# Fitting a minibinder to the Cys-Pro-Tyr-Cys patch of a glutaredoxin

On the surface of a glutaredoxin from Hypocreomycetidae, a loop runs into a helix at a Cys-Pro-Tyr-Cys motif. Two tyrosines, a proline and a cysteine cluster here, flanked by a lysine and an arginine. This is the patch our 63-residue minibinder covers.

Target: MAFLFRRLFSSAQTSPANMAATKQKVQQLIDDNKVVIFSKSYCPYCRQTKSTLDELNTDYTVLELDQIDDGSAIQDALQEITGQRSVPNSFIAQKHIGGNSDLQNLLKGGKLENLLKEAGALKA

Starting binder: LFYWIRRYARTKNLKYFDYVKAYLKRYRSEELKRRVERFIRKYYREDPDIYEQFEQLLEEVYN

Modelled complex:
Amino acid sequence: MAFLFRRLFSSAQTSPANMAATKQKVQQLIDDNKVVIFSKSYCPYCRQTKSTLDELNTDYTVLELDQIDDGSAIQDALQEITGQRSVPNSFIAQKHIGGNSDLQNLLKGGKLENLLKEAGALKA
Amino acid sequence: LFYWIRRYARTKNLKYFDYVKAYLKRYRSEELKRRVERFIRKYYREDPDIYEQFEQLLEEVYN
């Protein structure tokens, strides 16, 4: 019985074929979810982003990149797609919002709740 | 101060992040801000998560 074990699938540099597949995966997540947050579970600004969306009664999807095998590859793909590798990395209605400071600026400017409402992301 | 930055980066324990924040708020100065910026650029430019987290902290404290 062959025992196939594949722990290290990505390195610091994503291959062209793996990058294309990872970008497709990331784009699918953005397309399929009204709100998606690319996050790390320990990150204080990721927690602040989630807290803000929770206070606005938002239905959002979170990927904790520190808890999945392809998290680093996803960050590489996000860098290529958006120019931002860092977390939190947020999308609302397929629009790149950016990091926590970008989200907080939308909140302070009175625009975040309307954007979430227009995206249909507010819970009933 | 810089001991707590290194401990947070190494352990991901938020108590060290909070210690850094409290220290920066207590001893707020442009000189201290520049020293922290130089430290982060020197030791963590290859760790964008740590780099971004402390950039956000400096923005929070000094704005």

At the start, Leu14 and Phe17 in the binder's second helix lie against target Pro44. From its fourth helix, Asp49 pairs with target Lys40, while Gln56 and Glu60 meet target Tyr45.

All structures and outcomes here are computed predictions, unverified by experiment. Each mutant is made from, and compared with, the best design so far, called the reference.

## 1. F17W and Q53L

Problem: Does the F17W/Q53L mutant show enhanced affinity over the starting binder?

Solution: Yes, predicted affinity is enhanced, making this the reference. Binder Trp17 covers target Pro44 and Tyr45 as phenylalanine did. In helix 4, Leu53 keeps glutamine's contacts with target Cys43 and Pro44 and adds Tyr42. More nonpolar surface probably suits these rings, though either substitution could be responsible.

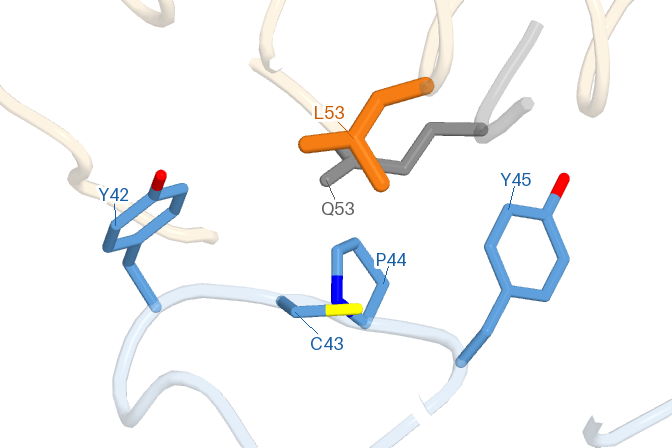
Q53L beside target Tyr42, Cys43, Pro44 and Tyr45, with the old side chain gray, the new one orange and target residues blue. Each close-up shows one of several predicted models, with close polar atoms joined by dashes; the description keeps to bonds found in a majority of the models.

## 2. Y8E

Problem: Would the Y8E mutant outcompete the reference for the target?

Solution: No, it is predicted to lose badly. Binder Tyr8, in helix 1, hydrogen-bonds to the backbone of target Tyr42. With glutamate, no reliable complex emerges, perhaps because this shorter, charged side chain cannot replace that bond.

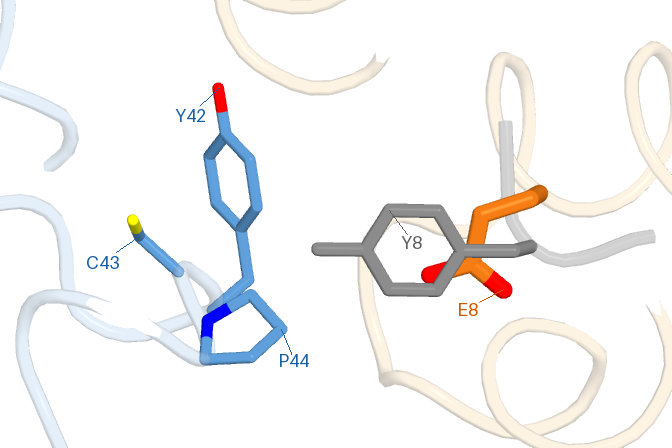
Y8E near target Tyr42, Cys43 and Pro44.

## 3. E52S

Problem: Imagine a binder that differs from the reference only by E52S. How would its affinity compare?

Solution: Predicted affinity is higher, and E52S is kept. In helix 4, Glu52 touched and hydrogen-bonded to target Ser86, whereas serine has no lasting contact. Binder Leu53 lets go of target Cys43, but binder Asp18 gains a salt bridge to target Arg47, so the benefit may be indirect.

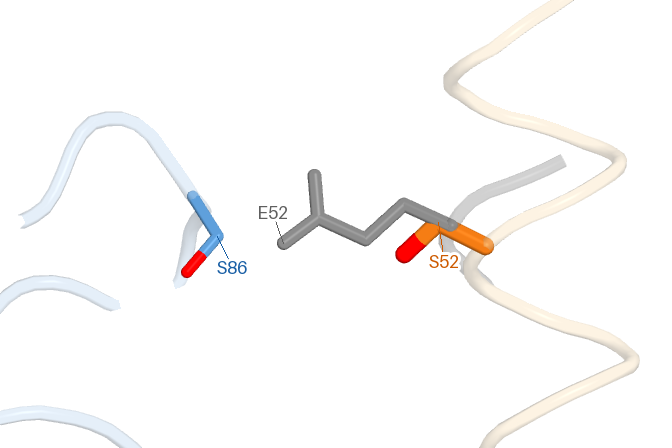
E52S beside target Ser86.

## 4. L14K and L53F

Problem: Do L14K and L53F together hurt or help binding?

Solution: They hurt predicted binding severely, leaving no credible placement. Binder Leu14 had rested on target Tyr42, Pro44 and Arg47, and binder Leu53 on target Pro44 and Tyr45. Lysine might be repelled by the arginine, but this mutant cannot separate the two substitutions.

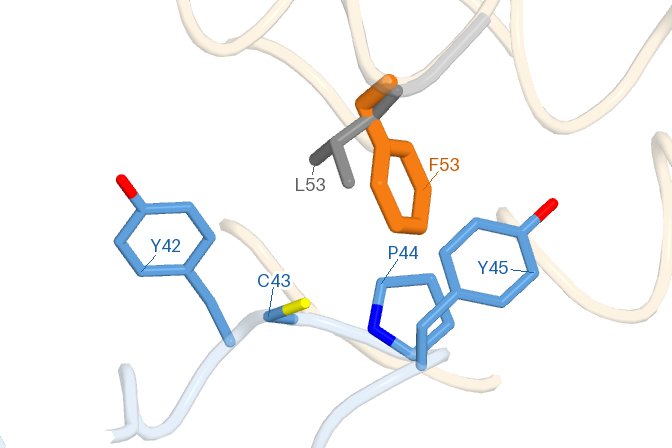
L53F overlaid on the earlier pose, with target Tyr42, Cys43, Pro44 and Tyr45.

## 5. Y8D and D49K

Problem: Do Y8D and D49K give better affinity than the reference has?

Solution: No, expected affinity is far poorer, with no dependable pose. Binder Tyr8 had bonded to the backbone of target Tyr42, while binder Asp49 made a salt bridge to target Lys40 and a hydrogen bond to that same tyrosine. Losing the hydroxyl, setting lysine against lysine, or both could explain it.

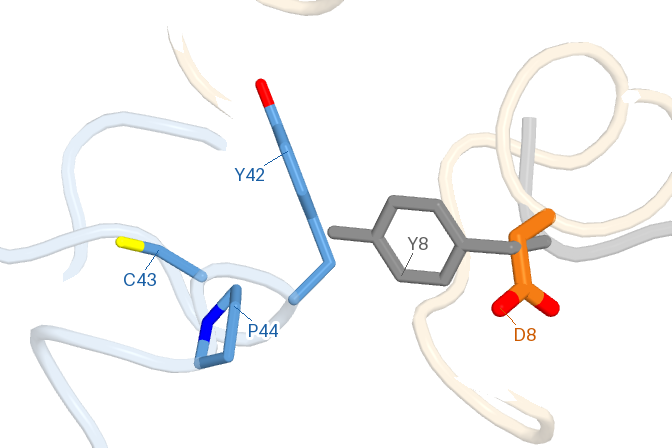
Y8D overlaid on the earlier pose, with target Tyr42, Cys43 and Pro44.

## 6. W17K and L57Y

Problem: Does the W17K/L57Y mutant show enhanced affinity?

Solution: No, predicted affinity is greatly diminished and the binder's position becomes uncertain. Binder Trp17 had covered target Pro44 and Tyr45, and the backbone of binder Leu57, in helix 4, hydrogen-bonded to that tyrosine. A charge in place of one and extra bulk in place of the other could each be disruptive.

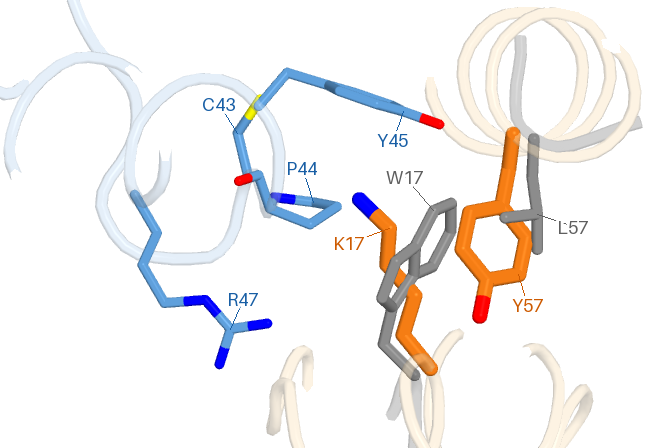
W17K and L57Y overlaid on the earlier pose, with target Cys43, Pro44, Tyr45 and Arg47.

## 7. L14T

Problem: Would the L14T mutant outcompete the reference?

Solution: No, it is expected to lose heavily. Where binder Leu14 spanned target Tyr42, Pro44 and Arg47, threonine only grazes the arginine, probably because it offers too little reach. The binder also loses its Asp18 salt bridge and Leu53 packing. New links from binder Asp49 to target Gln75 and Arg85 do not compensate.

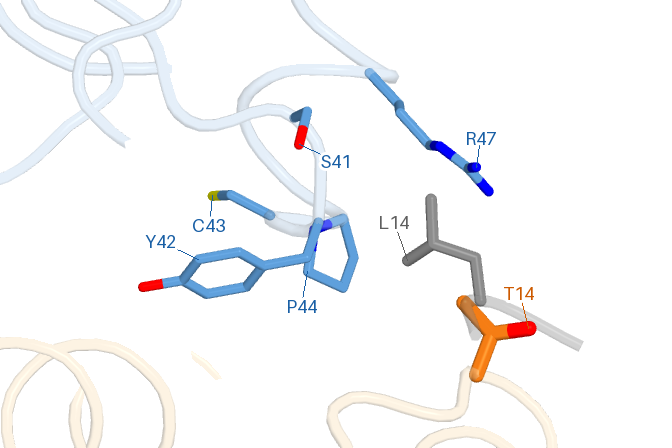
L14T near target Tyr42, Pro44 and Arg47.

## 8. Y8R and L57D

Problem: Picture the reference with only Y8R and L57D changed. How would its affinity compare?

Solution: Predicted affinity is much lower, with no convincing complex. Binder Tyr8 and Leu57 had hydrogen-bonded to target Tyr42 and Tyr45, respectively. Both positions become charged, and aspartate tends to weaken helices, so either substitution may contribute.

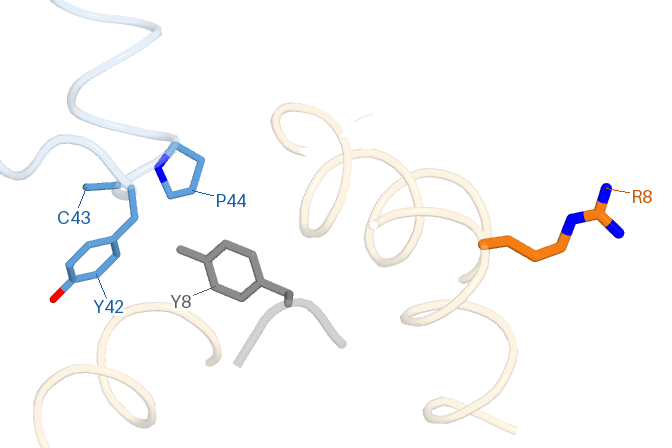
Y8R overlaid on the earlier pose, with target Tyr42, Cys43 and Pro44.

## 9. E60L

Problem: Does E60L hurt or help binding?

Solution: It hurts, according to the prediction. Binder Glu60 hydrogen-bonded to target Tyr45, while leucine finds no steady partner. The backbone of binder Leu53 picks up a bond to that tyrosine, but a polar side chain still seems preferable at this end of helix 4.

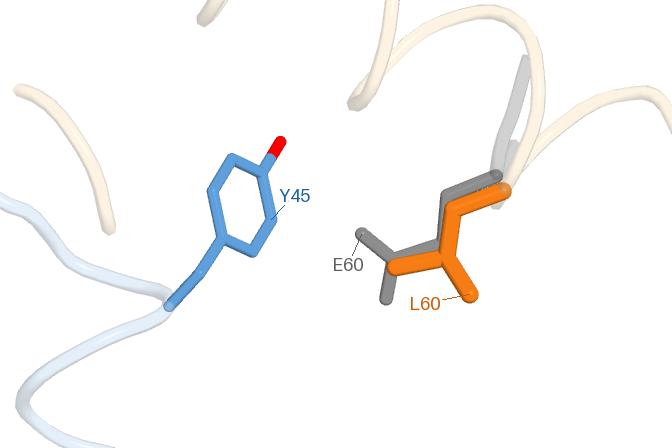
E60L beside target Tyr45.

## 10. L57F and E60A

Problem: Do L57F and E60A give the binder better affinity?

Solution: No, computed affinity is far poorer, and the binder cannot be placed reliably. Its Leu57 backbone and Glu60 both hydrogen-bonded to target Tyr45. Alanine removes a bonding group and phenylalanine may alter how helix 4 sits, but their shares are unclear.

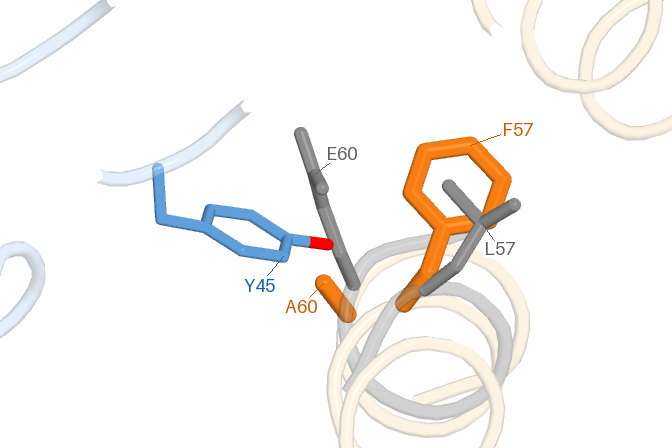
E60A and L57F overlaid on the earlier pose, with target Tyr45.

## 11. D18P

Problem: Does the D18P mutant show enhanced affinity?

Solution: No, modelled affinity is sharply diminished, with no trustworthy pose. Binder Asp18 formed the salt bridge to target Arg47. Proline removes the charge and, lacking a backbone amide hydrogen, may also distort helix 2.

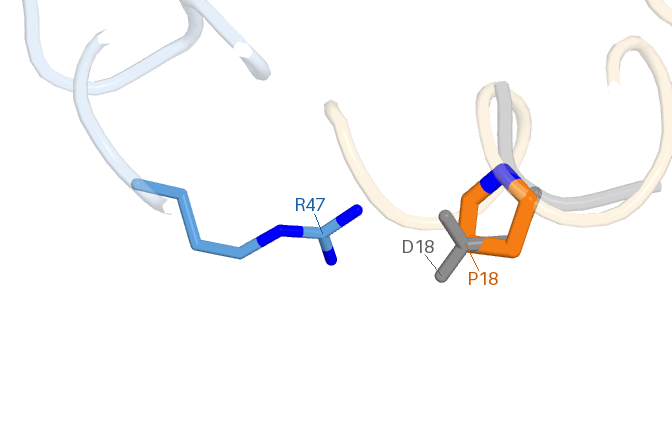
D18P overlaid on the earlier pose, with target Arg47.

## 12. L14H and L53V

Problem: Would the L14H/L53V mutant outcompete the reference?

Solution: No, it is predicted to lose. Binder His14 retains target Pro44 and Arg47, even hydrogen-bonding to the latter, but gives up Tyr42. Binder Val53 keeps target Pro44 and drops Tyr45. Binder Asp49 gains packing against target Lys40, while the binder's Asp18 salt bridge disappears. Thinner coverage of the tyrosines may be part of the cost.

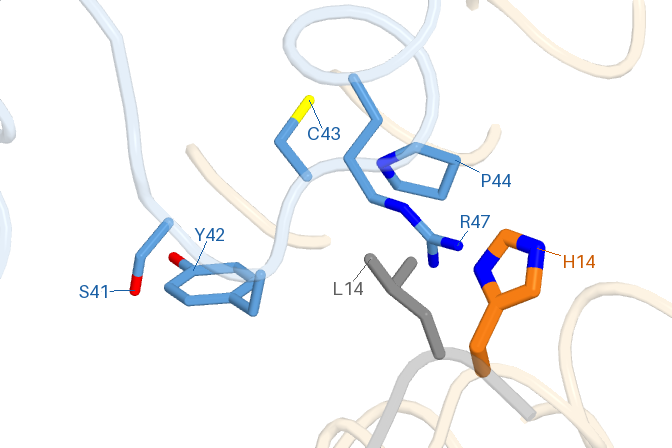
L14H near target Tyr42, Pro44 and Arg47.

## 13. W17A and D49I

Problem: Suppose only W17A and D49I distinguish a binder from the reference. How would its affinity compare?

Solution: Predicted affinity is far lower. Binder Ala17 merely brushes target Tyr45, where tryptophan covered both it and Pro44. Binder Ile49 trades aspartate's polar bonds for packing on target Tyr42 and Pro44. The pose shifts: binder Tyr8 loses its hydrogen bond, and binder Leu14 leaves target Arg47 for Tyr45 and Gln48. Either original side chain may help set the orientation.

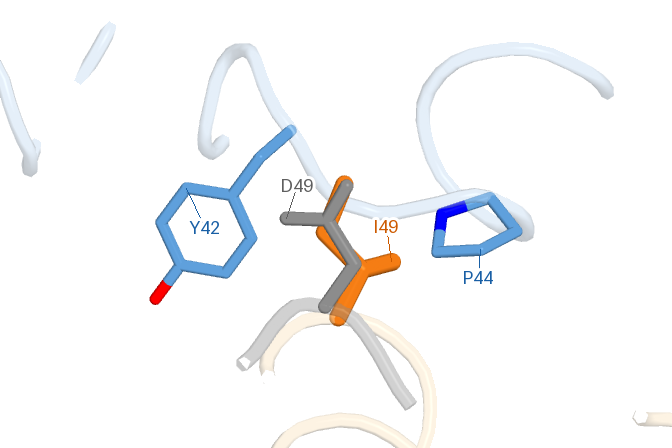
D49I with target Tyr42 and Pro44, the old binder overlaid on the new pose.

## 14. L57F

Problem: Does L57F alone hurt or help binding?

Solution: It greatly hurts predicted binding, and no reliable pose remains even with binder Glu60 intact. Binder Leu57 bonded to target Tyr45 through its backbone, which phenylalanine shares, so the contacts do not explain the loss.

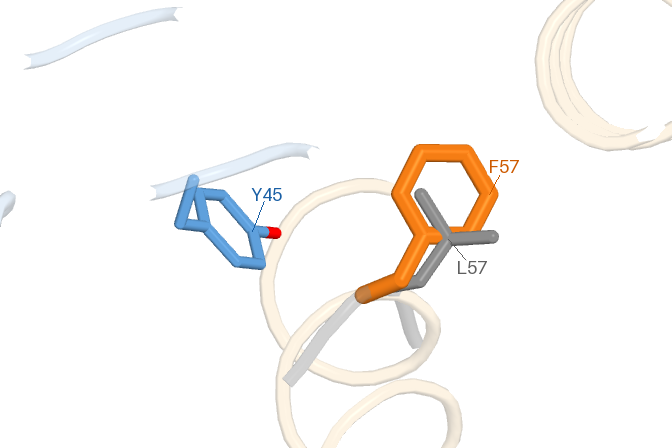
L57F beside target Tyr45.

## 15. L53F

Problem: Does L53F alone give better affinity than the reference has?

Solution: Yes, predicted affinity is better, and this becomes the reference. Binder Leu53 touched target Pro44 and Tyr45; phenylalanine reaches Tyr42 and Cys43 as well. Binder Asp49 also gains packing against target Lys40. A broad aromatic face seems to suit this ring-rich patch, which points to L14K, alone or in combination, as the trouble in mutant 4.

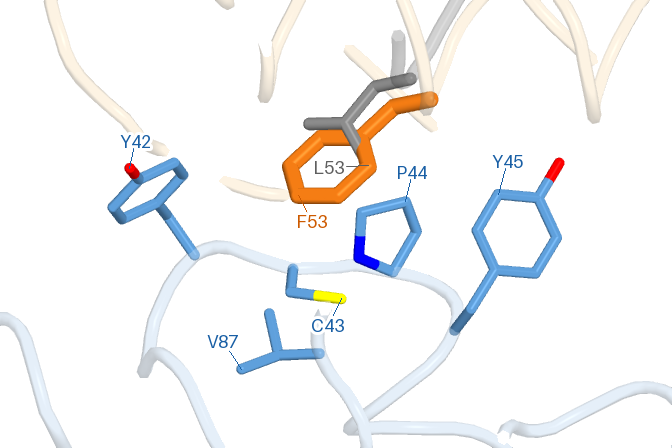
L53F with target Tyr42, Cys43, Pro44, Tyr45 and Val87.

## 16. Y8F

Problem: Does the Y8F mutant show enhanced affinity?

Solution: No, expected affinity is diminished. Binder Phe8 cannot bond to the backbone of target Tyr42 and only skims that residue and Pro44. Binder Phe53 also loses target Tyr45. Since only a hydroxyl is removed, its hydrogen bond probably matters.

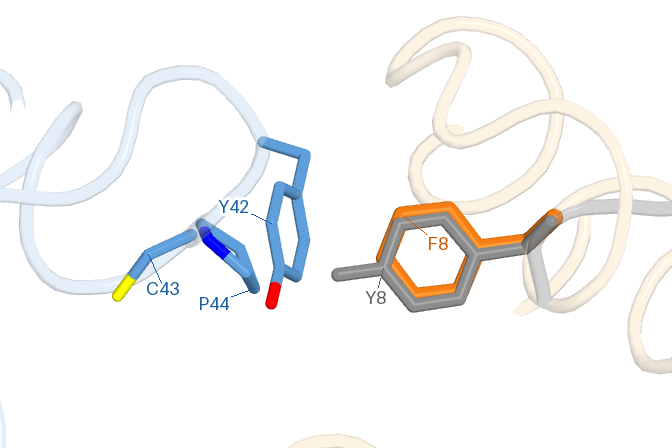
Y8F near target Tyr42, Cys43 and Pro44.

## 17. K12G and K21E

Problem: Would the K12G/K21E mutant outcompete the reference?

Solution: Yes, it is predicted to, and both substitutions are kept. In a binder loop, Lys12 leaned on target Tyr42, which glycine hardly reaches. Binder position 21, in helix 2, has no stable contact before or after. Binder Glu60 switches from hydrogen bonding to packing on target Tyr45, and binder Asp49 loses its packing on target Lys40. These contacts do not explain the gain, though less positive charge might suit a site bearing lysine and arginine.

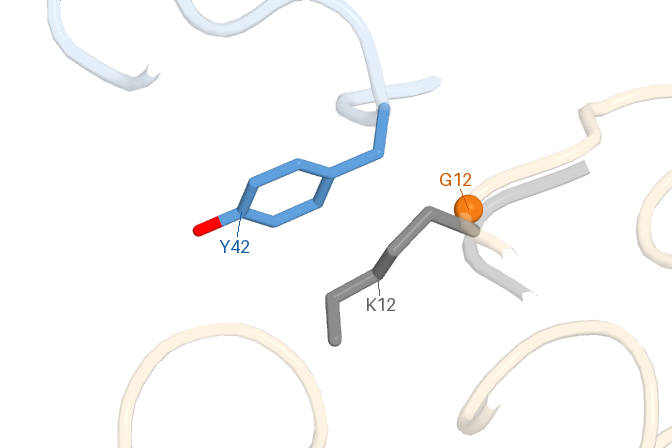
K12G beside target Tyr42.

## 18. D49Y

Problem: Imagine the reference altered only by D49Y. How would its affinity compare?

Solution: Predicted affinity is much lower. Binder Asp49 formed a salt bridge with target Lys40 and both touched and hydrogen-bonded to target Tyr42. Tyrosine makes just a hydrogen bond to the lysine, apparently a poor substitute.

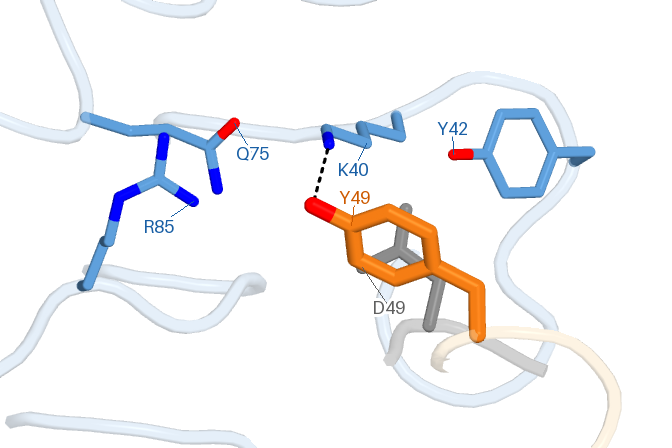
D49Y with target Lys40, Tyr42, Gln75 and Arg85.

## What this target wants from a binder

The best design is mutant 17, carrying K12G, F17W, K21E, E52S and Q53F. It has a confidently modelled interface and is predicted to bind far better than the start.

Final binder: LFYWIRRYARTGNLKYWDYVEAYLKRYRSEELKRRVERFIRKYYREDPDIYSFFEQLLEEVYN

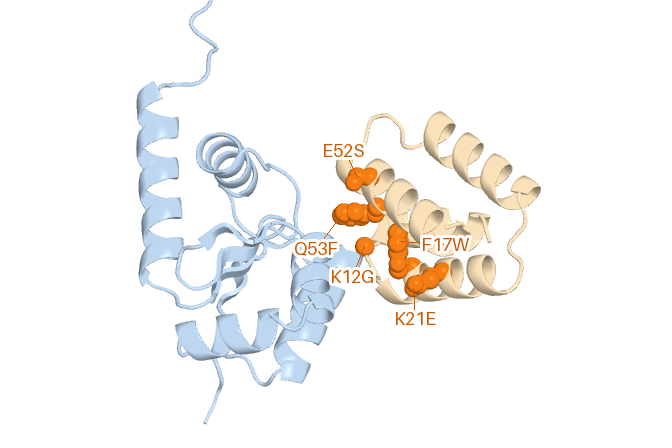
The final complex, with the target pale blue, the binder pale orange and side chains that differ from the start as orange spheres.

The predictions favor a nonpolar center over target Tyr42, Cys43, Pro44 and Tyr45. On the binder, that means phenylalanine at 53, leucine at 14 and a large aromatic at 17, although position 17 is never changed alone.

Around that center, they favor specific polar partners: binder Asp49 for target Lys40, binder Asp18 for target Arg47, and the hydroxyl of binder Tyr8 for the backbone of target Tyr42. Binder Gln56, Leu57 and Glu60 gather around target Tyr45. Serine is preferred to glutamate at binder position 52, and Gly12 and Glu21 are favored as a pair.

The predictions argue against replacing either of those binder aspartates or Tyr8, against polar residues at 14 and against leucine at 60. Extra bulk has to be judged position by position: the same leucine-to-phenylalanine substitution improves predicted binding at 53 and sharply weakens it at 57.